The target is a MalT-like TPR region domain-containing protein from Bryopsida.

Target sequence: MASLQASIEWCKEGNKDHELLLLLVKKQQAISLYDNNEVNSAKAKFEELLELERKEYGGSSVIIAETLKYLGDVHVALKDKTQAAKHYSRALHILRKQLGPIDKTVKQFEQYIKQLNL

Starting nanobody, numbered sequentially along the chain: QVQLVESGGGLVQPGGSLRLSCAASGFSVSDATMAWFRQAPGKEREGVSWLLRGLGVTTYVDSVKDRFTISRHNANNTVYLQMNMLKPEDTAIYYCAALYTPKGSGGAPPDLYWGQGTQVTVSS

The predicted pose of the binder on its target:
Amino acid sequence: MASLQASIEWCKEGNKDHELLLLLVKKQQAISLYDNNEVNSAKAKFEELLELERKEYGGSSVIIAETLKYLGDVHVALKDKTQAAKHYSRALHILRKQLGPIDKTVKQFEQYIKQLNL
Amino acid sequence: QVQLVESGGGLVQPGGSLRLSCAASGFSVSDATMAWFRQAPGKEREGVSWLLRGLGVTTYVDSVKDRFTISRHNANNTVYLQMNMLKPEDTAIYYCAALYTPKGSGGAPPDLYWGQGTQVTVSS
């Protein structure tokens, strides 16, 4: 399987998914920092990514909701329940708007937030 | 190590349905962003659908919206693409892809892994 460098070069050669792939690479890097307990570094990466995603997709994309979910997780790890709840609420608002209130993803995320007892 | 194996392609008439499978090994599909791409003869490979890691939200290229559905089944470590109302312009080789970084890599860049592809032909 081709390395990331080769895959990025493939995309640059006219693949119209170029911008999305670059943002998803940045997101995966931020998730890897979080999974490795580098919580403050992950926070900074997700904050930077959120601004890039807003520029590319506007403020109501489901892609942004995923980044906000991770920012919620980051703040749980930092023991900042107020900021965690804020980010989760923003993510949930986007998902309800884009997918509808009875959508399986929306219901699963509601349950995820509930289990955290914020 | 990381492997993606597509199956379920074939010949189908317009209006028909197919379900593609992507069996993953070497990682859990819940730990990656998963995608389907396709490449028609003489055209560039294009993204069809993405399944994002954290929330499992999905996106689709406009030409397949409301006809195609990507899903993930963690118990069998497989991603699917349900393709309904197939059209001749859906004819392509379909590739499964995974954007993945092994756990414990300390923020290392992810790699993009590809399957071998499965042919879908939509014709009378």
């Amino acid at each position: 399987m081709a390395s990331l460098q080769a895959s990025i070069e493939w995309c640059k050669e006219g693949n119209k998914d170029h911008e999305l792939l670059l943002l998803l690479v940045k997101k995966q890097q931020a998730i890897s920092l979080y999974d490795n307990n580098e919580v403050n570094s992950a926070k900074a990466k997700f904050e930077e990514l959120l601004e890039l995603e807003r520029k590319e997709y506007g403020g109501s994309s489901v892609i942004i909701a995923e980044t906000l979910k991770y920012l919620g997780d980051v703040h749980v790890a930092l023991k900042d329940k107020t900021q965690a709840a804020k980010h989760y609420s923003r993510a949930l608002h986007i998902l309800r708007k884009q997918l509808g209130p009875i959508d399986k993803t929306v219901k699963q995320f509601e349950q995820y937030i509930k289990q955290l007892n914020l | 190590q990381v492997q993606l194996v597509e199956s379920g392609g074939g010949l189908v008439q317009p209006g028909g349905s197919l379900r593609l499978s992507c069996a993953a090994s070497g990682f859990s599909v819940s730990d990656a962003t998963m995608a389907w791409f396709r490449q028609a003869p003489g055209k560039e490979r294009e993204g069809v659908s993405w399944l994002l890691r954290g929330l499992g939200v999905t996106t689709y290229v406009d030409s397949v919206k409301d006809r195609f559905t990507i899903s993930r089944h963690n118990a069998n470590n497989t991603v699917y693409l349900q393709m309904n109302m197939l059209k001749p312009e859906d004819t392509a080789i379909y590739y499964c892809a995974a954007l993945y970084t092994p756990k414990g890599s300390g923020g290392a860049p992810p790699d993009l892994y590809w399957g071998q592809g499965t042919q879908v032909t939509v014709s009378s």

All structures and effects here come from computation, not from experiment.

Quick sanity check on the binder mutation p.Thr101Tyr: gain, loss, or wash?

Prediction: Loss. In CDR3, Thr101 only grazes target Gln28 and Ser32, whereas tyrosine packs against Ser32 and hydrogen-bonds to it. However, binder Arg53 and Gly54 lose their backbone hydrogen bonds to target Glu66, so the bulky ring may unsettle CDR2. The starting design remains the reference, the best so far.

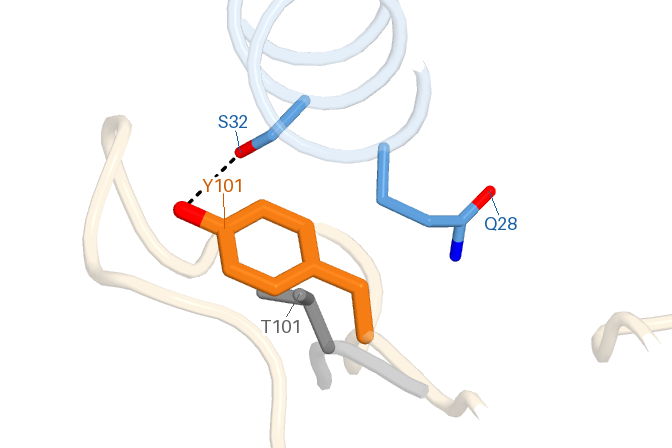
Binder p.Thr101Tyr near target Gln28 and Ser32, with the old side chain gray, the new one orange and target residues blue. These views use one predicted model apiece and draw its polar contacts as dashes; some don't hold up in repeat predictions, and the text doesn't count them.

Does p.Gly56Pro + p.Thr101Gln affect how the binder binds the target?

Prediction: It seems to; binding improves. Gln101 packs against target Gln28 and Ser32 and hydrogen-bonds to the latter, while binder Gly106 and Gly107 gain backbone hydrogen bonds to target Ser32 and Gln29. Pro56, like the glycine, hardly reaches target Thr105, though it may stiffen CDR2. Neither mutation can be credited alone, and both enter the reference.

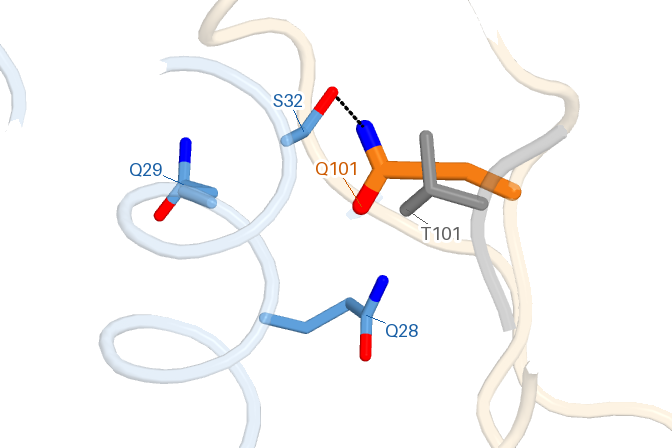
Binder p.Thr101Gln with target Gln28, Gln29 and Ser32.

In which direction does p.Trp50Tyr shift affinity?

Prediction: Neither; affinity is likely unchanged. Both aromatic rings at this CDR2 position rest against target Leu20 and Leu24. Tyrosine adds a hydrogen bond to target Asp17, perhaps just offsetting its smaller hydrophobic surface. The reference keeps Trp50.

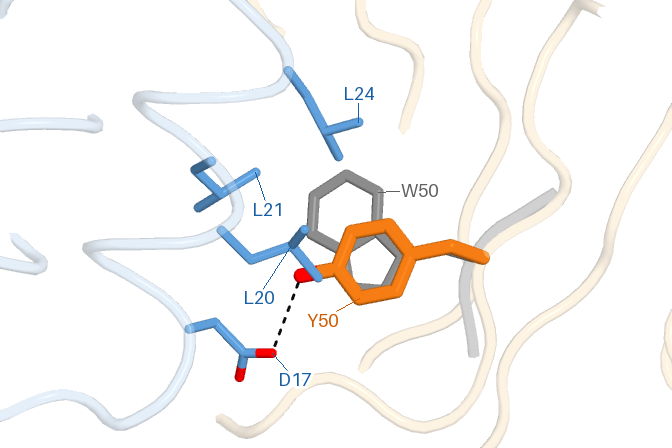
Binder p.Trp50Tyr with target Asp17, Leu20, Leu21 and Leu24.

Is p.Arg53Met a gain-of-affinity mutation?

Prediction: Yes, affinity improves. In CDR2, Arg53 hydrogen-bonds to target Gln28 and leans on Ile31. Methionine instead packs against Gln28 and keeps the backbone bond to target Glu66. Binder Thr33 and Leu99 now hydrogen-bond to Gln28, suggesting that an uncharged neighbour frees it for other partners. Met53 joins the reference.

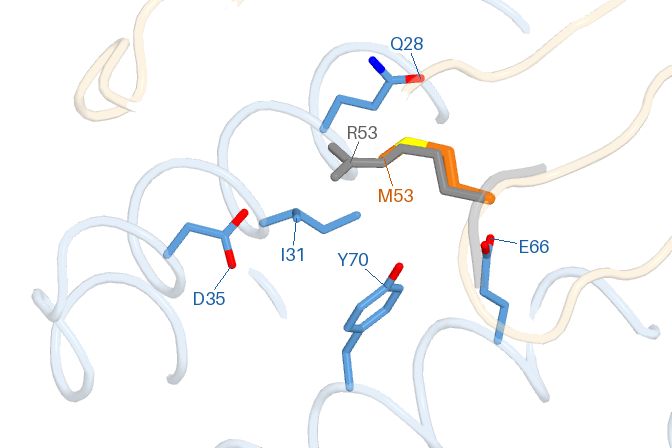
Binder p.Arg53Met with target Gln28, Ile31 and Glu66.

Quick check on p.Leu52Val + p.Leu99Tyr: gain, loss, or wash?

Prediction: A large loss. In the reference, CDR2's Leu52 contacts target Leu24, Ile63 and Glu66, and CDR3's Leu99 nestles against target Leu21, Leu24, Val25 and Gln28. The mutant cannot be placed reliably on the target. Tyrosine may crowd that hydrophobic patch, or valine may fall short, but the two effects cannot be separated.

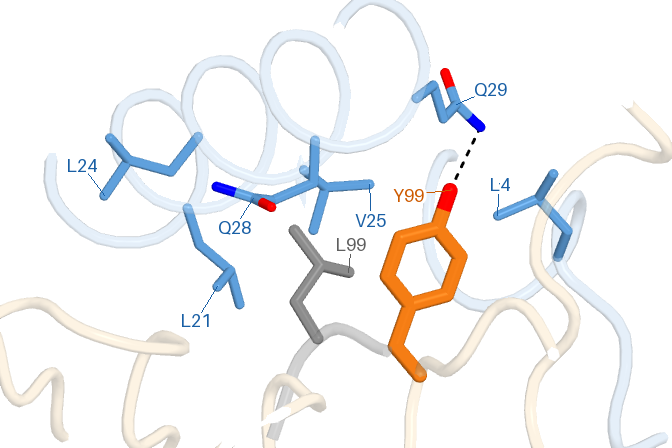
Binder p.Leu99Tyr with target Leu21, Leu24, Val25 and Gln28.

Tell me whether p.Trp50Arg + p.Leu55Ile affects binding.

Prediction: It seems to; binding weakens sharply. Arg50 forms a salt bridge with target Asp17 but abandons the tryptophan's packing against Leu20, Leu21 and Leu24. Also in CDR2, Ile55 retains leucine's contacts with target Glu66, Lys69, Leu95 and Phe109 but loses Ala65. Uncovering the target leucines is a plausible cost, although either mutation could contribute.

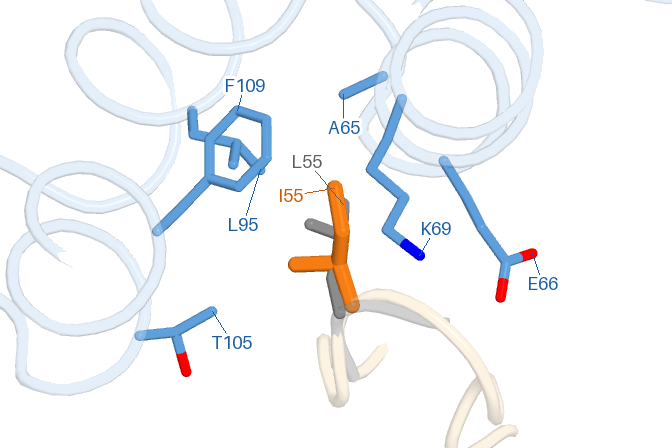
Binder p.Leu55Ile with target Ala65, Glu66, Lys69, Leu95 and Phe109.

Which way does p.Leu55Tyr move affinity?

Prediction: Downward, probably by a lot. Tyrosine still touches target Glu66 and Lys69 and reaches Tyr70, but loses Ala65, Leu95 and Phe109. Binder Leu52 also comes away from target Leu24 and Ile63. The ring seems too large for leucine's hydrophobic niche, shifting the binder.

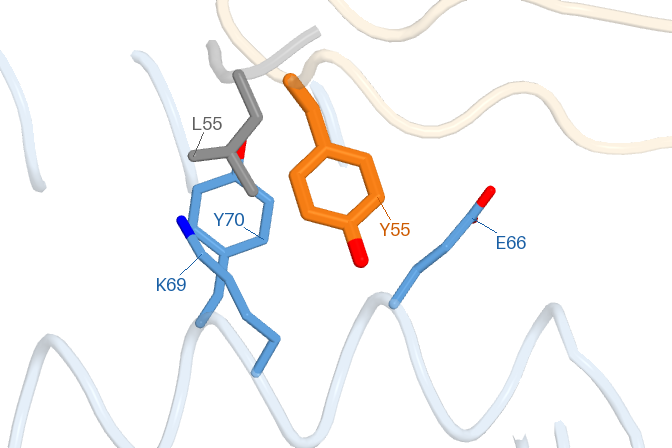
Binder p.Leu55Tyr with target Glu66, Lys69 and Tyr70, the old binder overlaid on the new pose.

Does p.Gly106Arg raise affinity?

Prediction: No, affinity is about the same. This CDR3 position trades a backbone hydrogen bond to target Ser32 for packing against Asn36 and a salt bridge with Glu38. Salt bridges at an interface's edge compete with water, which may explain the even exchange. Gly106 stays.

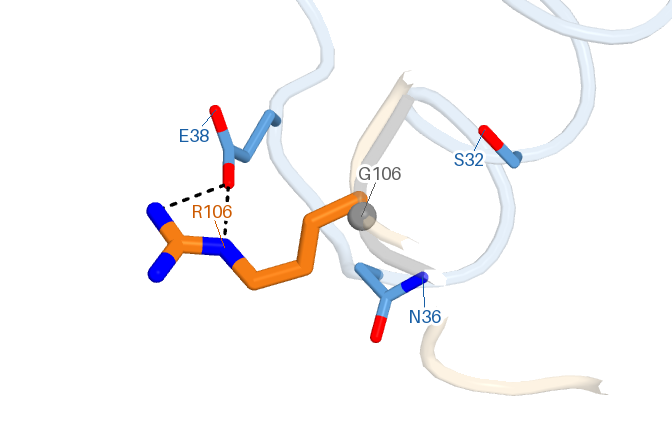
Binder p.Gly106Arg with target Ser32, Asn36 and Glu38.

Sanity check on p.Met53Lys + p.Leu112Thr: gain, loss, or wash?

Prediction: A heavy loss. Lys53 hydrogen-bonds to target Gln28 and touches Ile31, much as arginine did. In CDR3, Leu112 packs against target Ser7 and Leu21, with a backbone bond to Ser7, whereas the shorter, polar threonine merely brushes them. Restored charge, lost packing or both could be responsible.

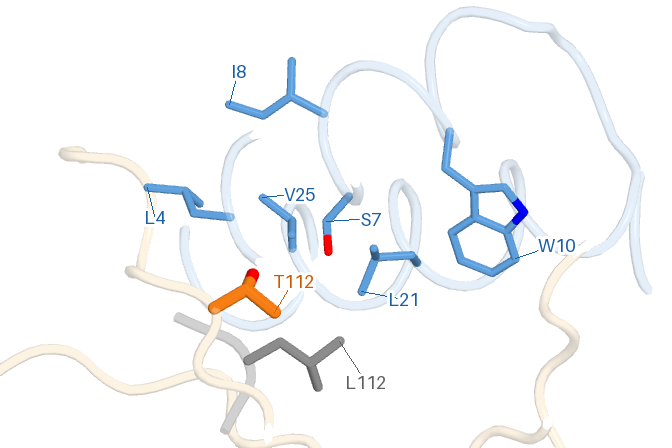
Binder p.Leu112Thr with target Leu4, Ser7, Leu21 and Val25.

Does p.Tyr100Trp make a difference to binding?

Prediction: It doesn't appear to. Either ring at this CDR3 position only skims target Gln28, so the extra bulk probably finds little to grip. Binder Gln101 and Leu112 lose contacts with target Gln28 and Ser7, respectively, without evident cost. Tyr100 is retained.

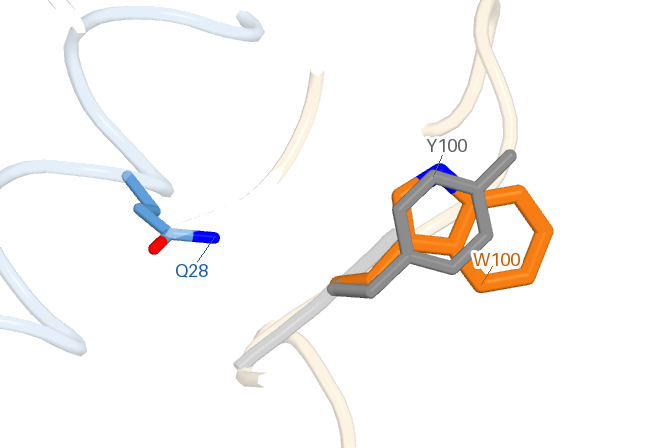
Binder p.Tyr100Trp beside target Gln28.

In which direction does p.Met53Lys + p.Gly107Gln shift affinity?

Prediction: Downward; affinity likely drops steeply. Lys53 hydrogen-bonds to target Gln28 but loses the backbone bond to Glu66, and binder Thr33 and Leu99 release Gln28. In CDR3, Gln107 touches target Leu33 at the expense of glycine's backbone bonds to Gln29 and Ser32. Both Lys53 mutants fare badly, casting suspicion on lysine without isolating it.

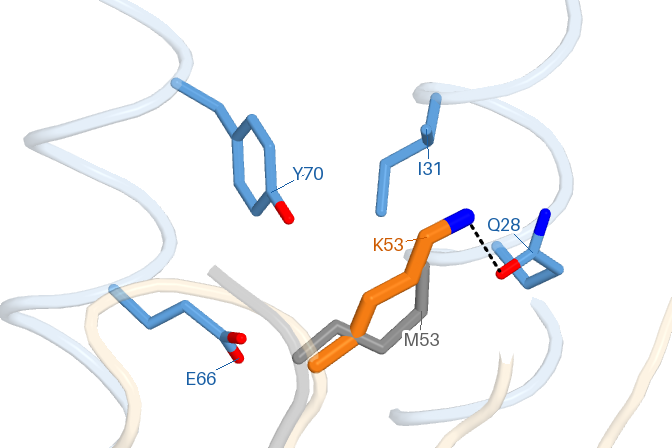
Binder p.Met53Lys with target Gln28, Ile31 and Glu66.

Is p.Gln101Ser + p.Gly106Arg a gain-of-affinity pair?

Prediction: No, affinity is essentially unchanged. Serine largely gives up glutamine's packing against target Gln28, while Arg106 again swaps the Ser32 bond for target Asn36 and Glu38. Since Arg106 alone is neutral, the Gln101 contact looks dispensable here. The reference stands.

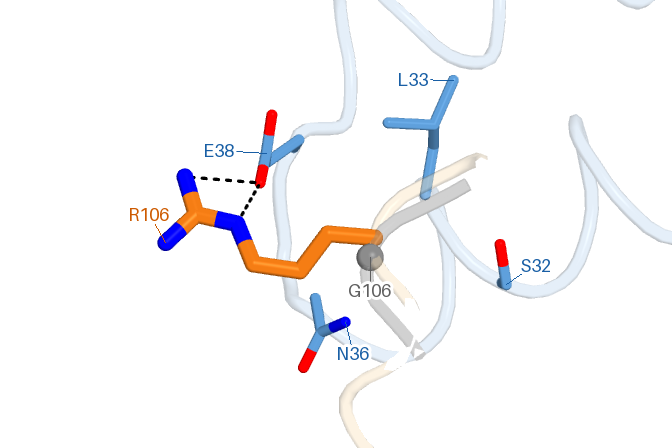
Binder p.Gly106Arg with target Ser32, Asn36 and Glu38.

Quick check on p.Trp50Tyr + p.Leu52Thr: gain, loss, or wash?

Prediction: Gain. Tyr50 preserves the packing against target Leu20, Leu21 and Leu24 and hydrogen-bonds to Asp17. Thr52 gives up leucine's contacts with target Leu24 and Ile63, but its hydroxyl can bond to Glu66. The backbone bond to Glu66 passes from binder Met53 to Leu55. Tyr50 alone is neutral, so the benefit probably comes from Thr52 or the pairing. Both enter the reference.

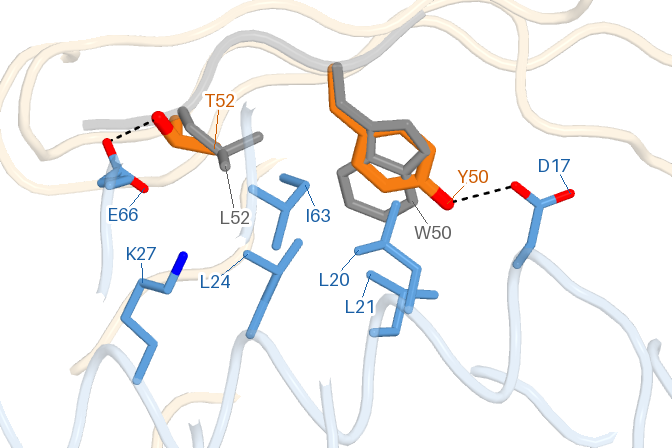
Binder p.Trp50Tyr + p.Leu52Thr with target Asp17, Leu20, Leu21, Leu24, Ile63 and Glu66.

Tell me whether p.Val57Asn + p.Thr58Lys affects binding.

Prediction: It seems to; binding weakens greatly. In CDR2, Val57 packs against target Val62 and Glu66, while Thr58 scarcely meets Val62. Neither replacement holds a stable contact, and binder Tyr50 loses its bond to target Asp17. Polar side chains may suit the surface around Val62 poorly, though the blame cannot be divided.

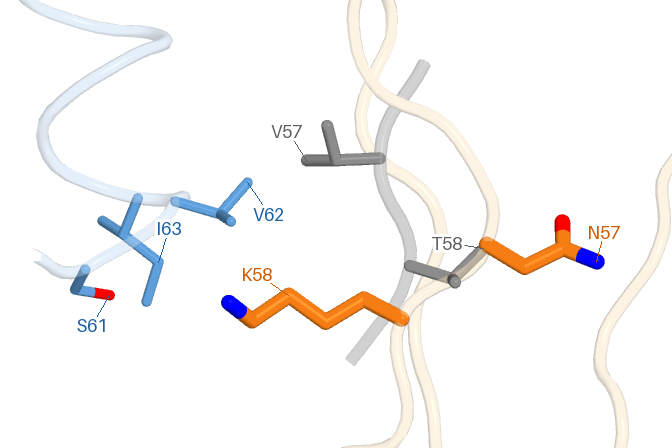
Binder p.Val57Asn + p.Thr58Lys near target Ser61, Val62 and Ile63, the old binder overlaid on the new pose.

Which way does p.Leu55Asp move affinity?

Prediction: Downward, and likely far. Leu55 lies against target Glu66, Lys69, Leu95 and Phe109, whereas the mutant yields no trustworthy complex. Aspartate would put a negative charge beside Glu66 and hydrophobic side chains. Together with the tyrosine result, this suggests a niche selective for both size and hydrophobicity.

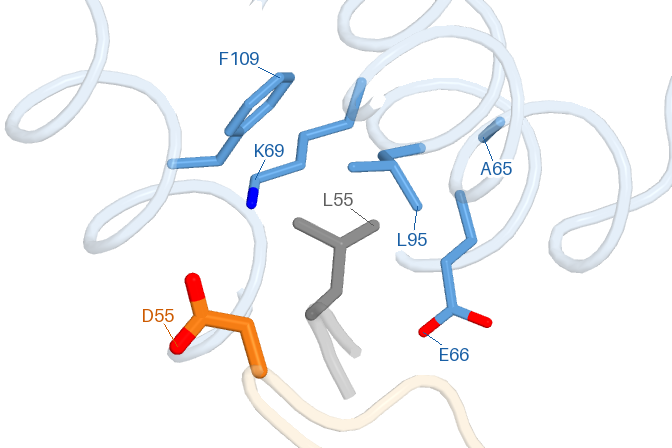
Binder p.Leu55Asp with target Ala65, Glu66, Lys69, Leu95 and Phe109, the mutant overlaid on the earlier design's pose.

The best design carries p.Trp50Tyr + p.Leu52Thr + p.Arg53Met + p.Gly56Pro + p.Thr101Gln. It is predicted to bind far better than the start, with a confidently modelled interface.

Final sequence: QVQLVESGGGLVQPGGSLRLSCAASGFSVSDATMAWFRQAPGKEREGVSYLTMGLPVTTYVDSVKDRFTISRHNANNTVYLQMNMLKPEDTAIYYCAALYQPKGSGGAPPDLYWGQGTQVTVSS

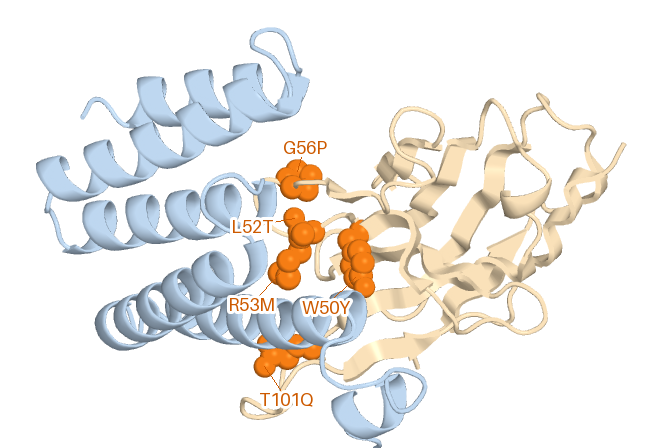
The final complex, with the target pale blue, the binder pale orange and side chains that differ from the start as orange spheres.

The predictions favor hydrophobic cover for target Leu20, Leu21, Leu24 and Val25, supplied by an aromatic residue at binder position 50 and leucines at 99 and 112. They favor Leu55 against target Leu95 and Phe109, Val57 against target Val62, uncharged Met53 beside target Gln28, and Thr52, paired with Tyr50, bonding to target Glu66. Framework contacts with target Trp10 and Asp17 persist, though no mutant tests them directly.

The predictions disfavor tyrosine or aspartate at binder position 55 and tyrosine at 101. On the weaker evidence of paired mutations, they also argue against positive charge at 50 or 53, and against polar replacements at 57 or 112. Extra bulk at 100 or a salt bridge from 106 brings no expected benefit.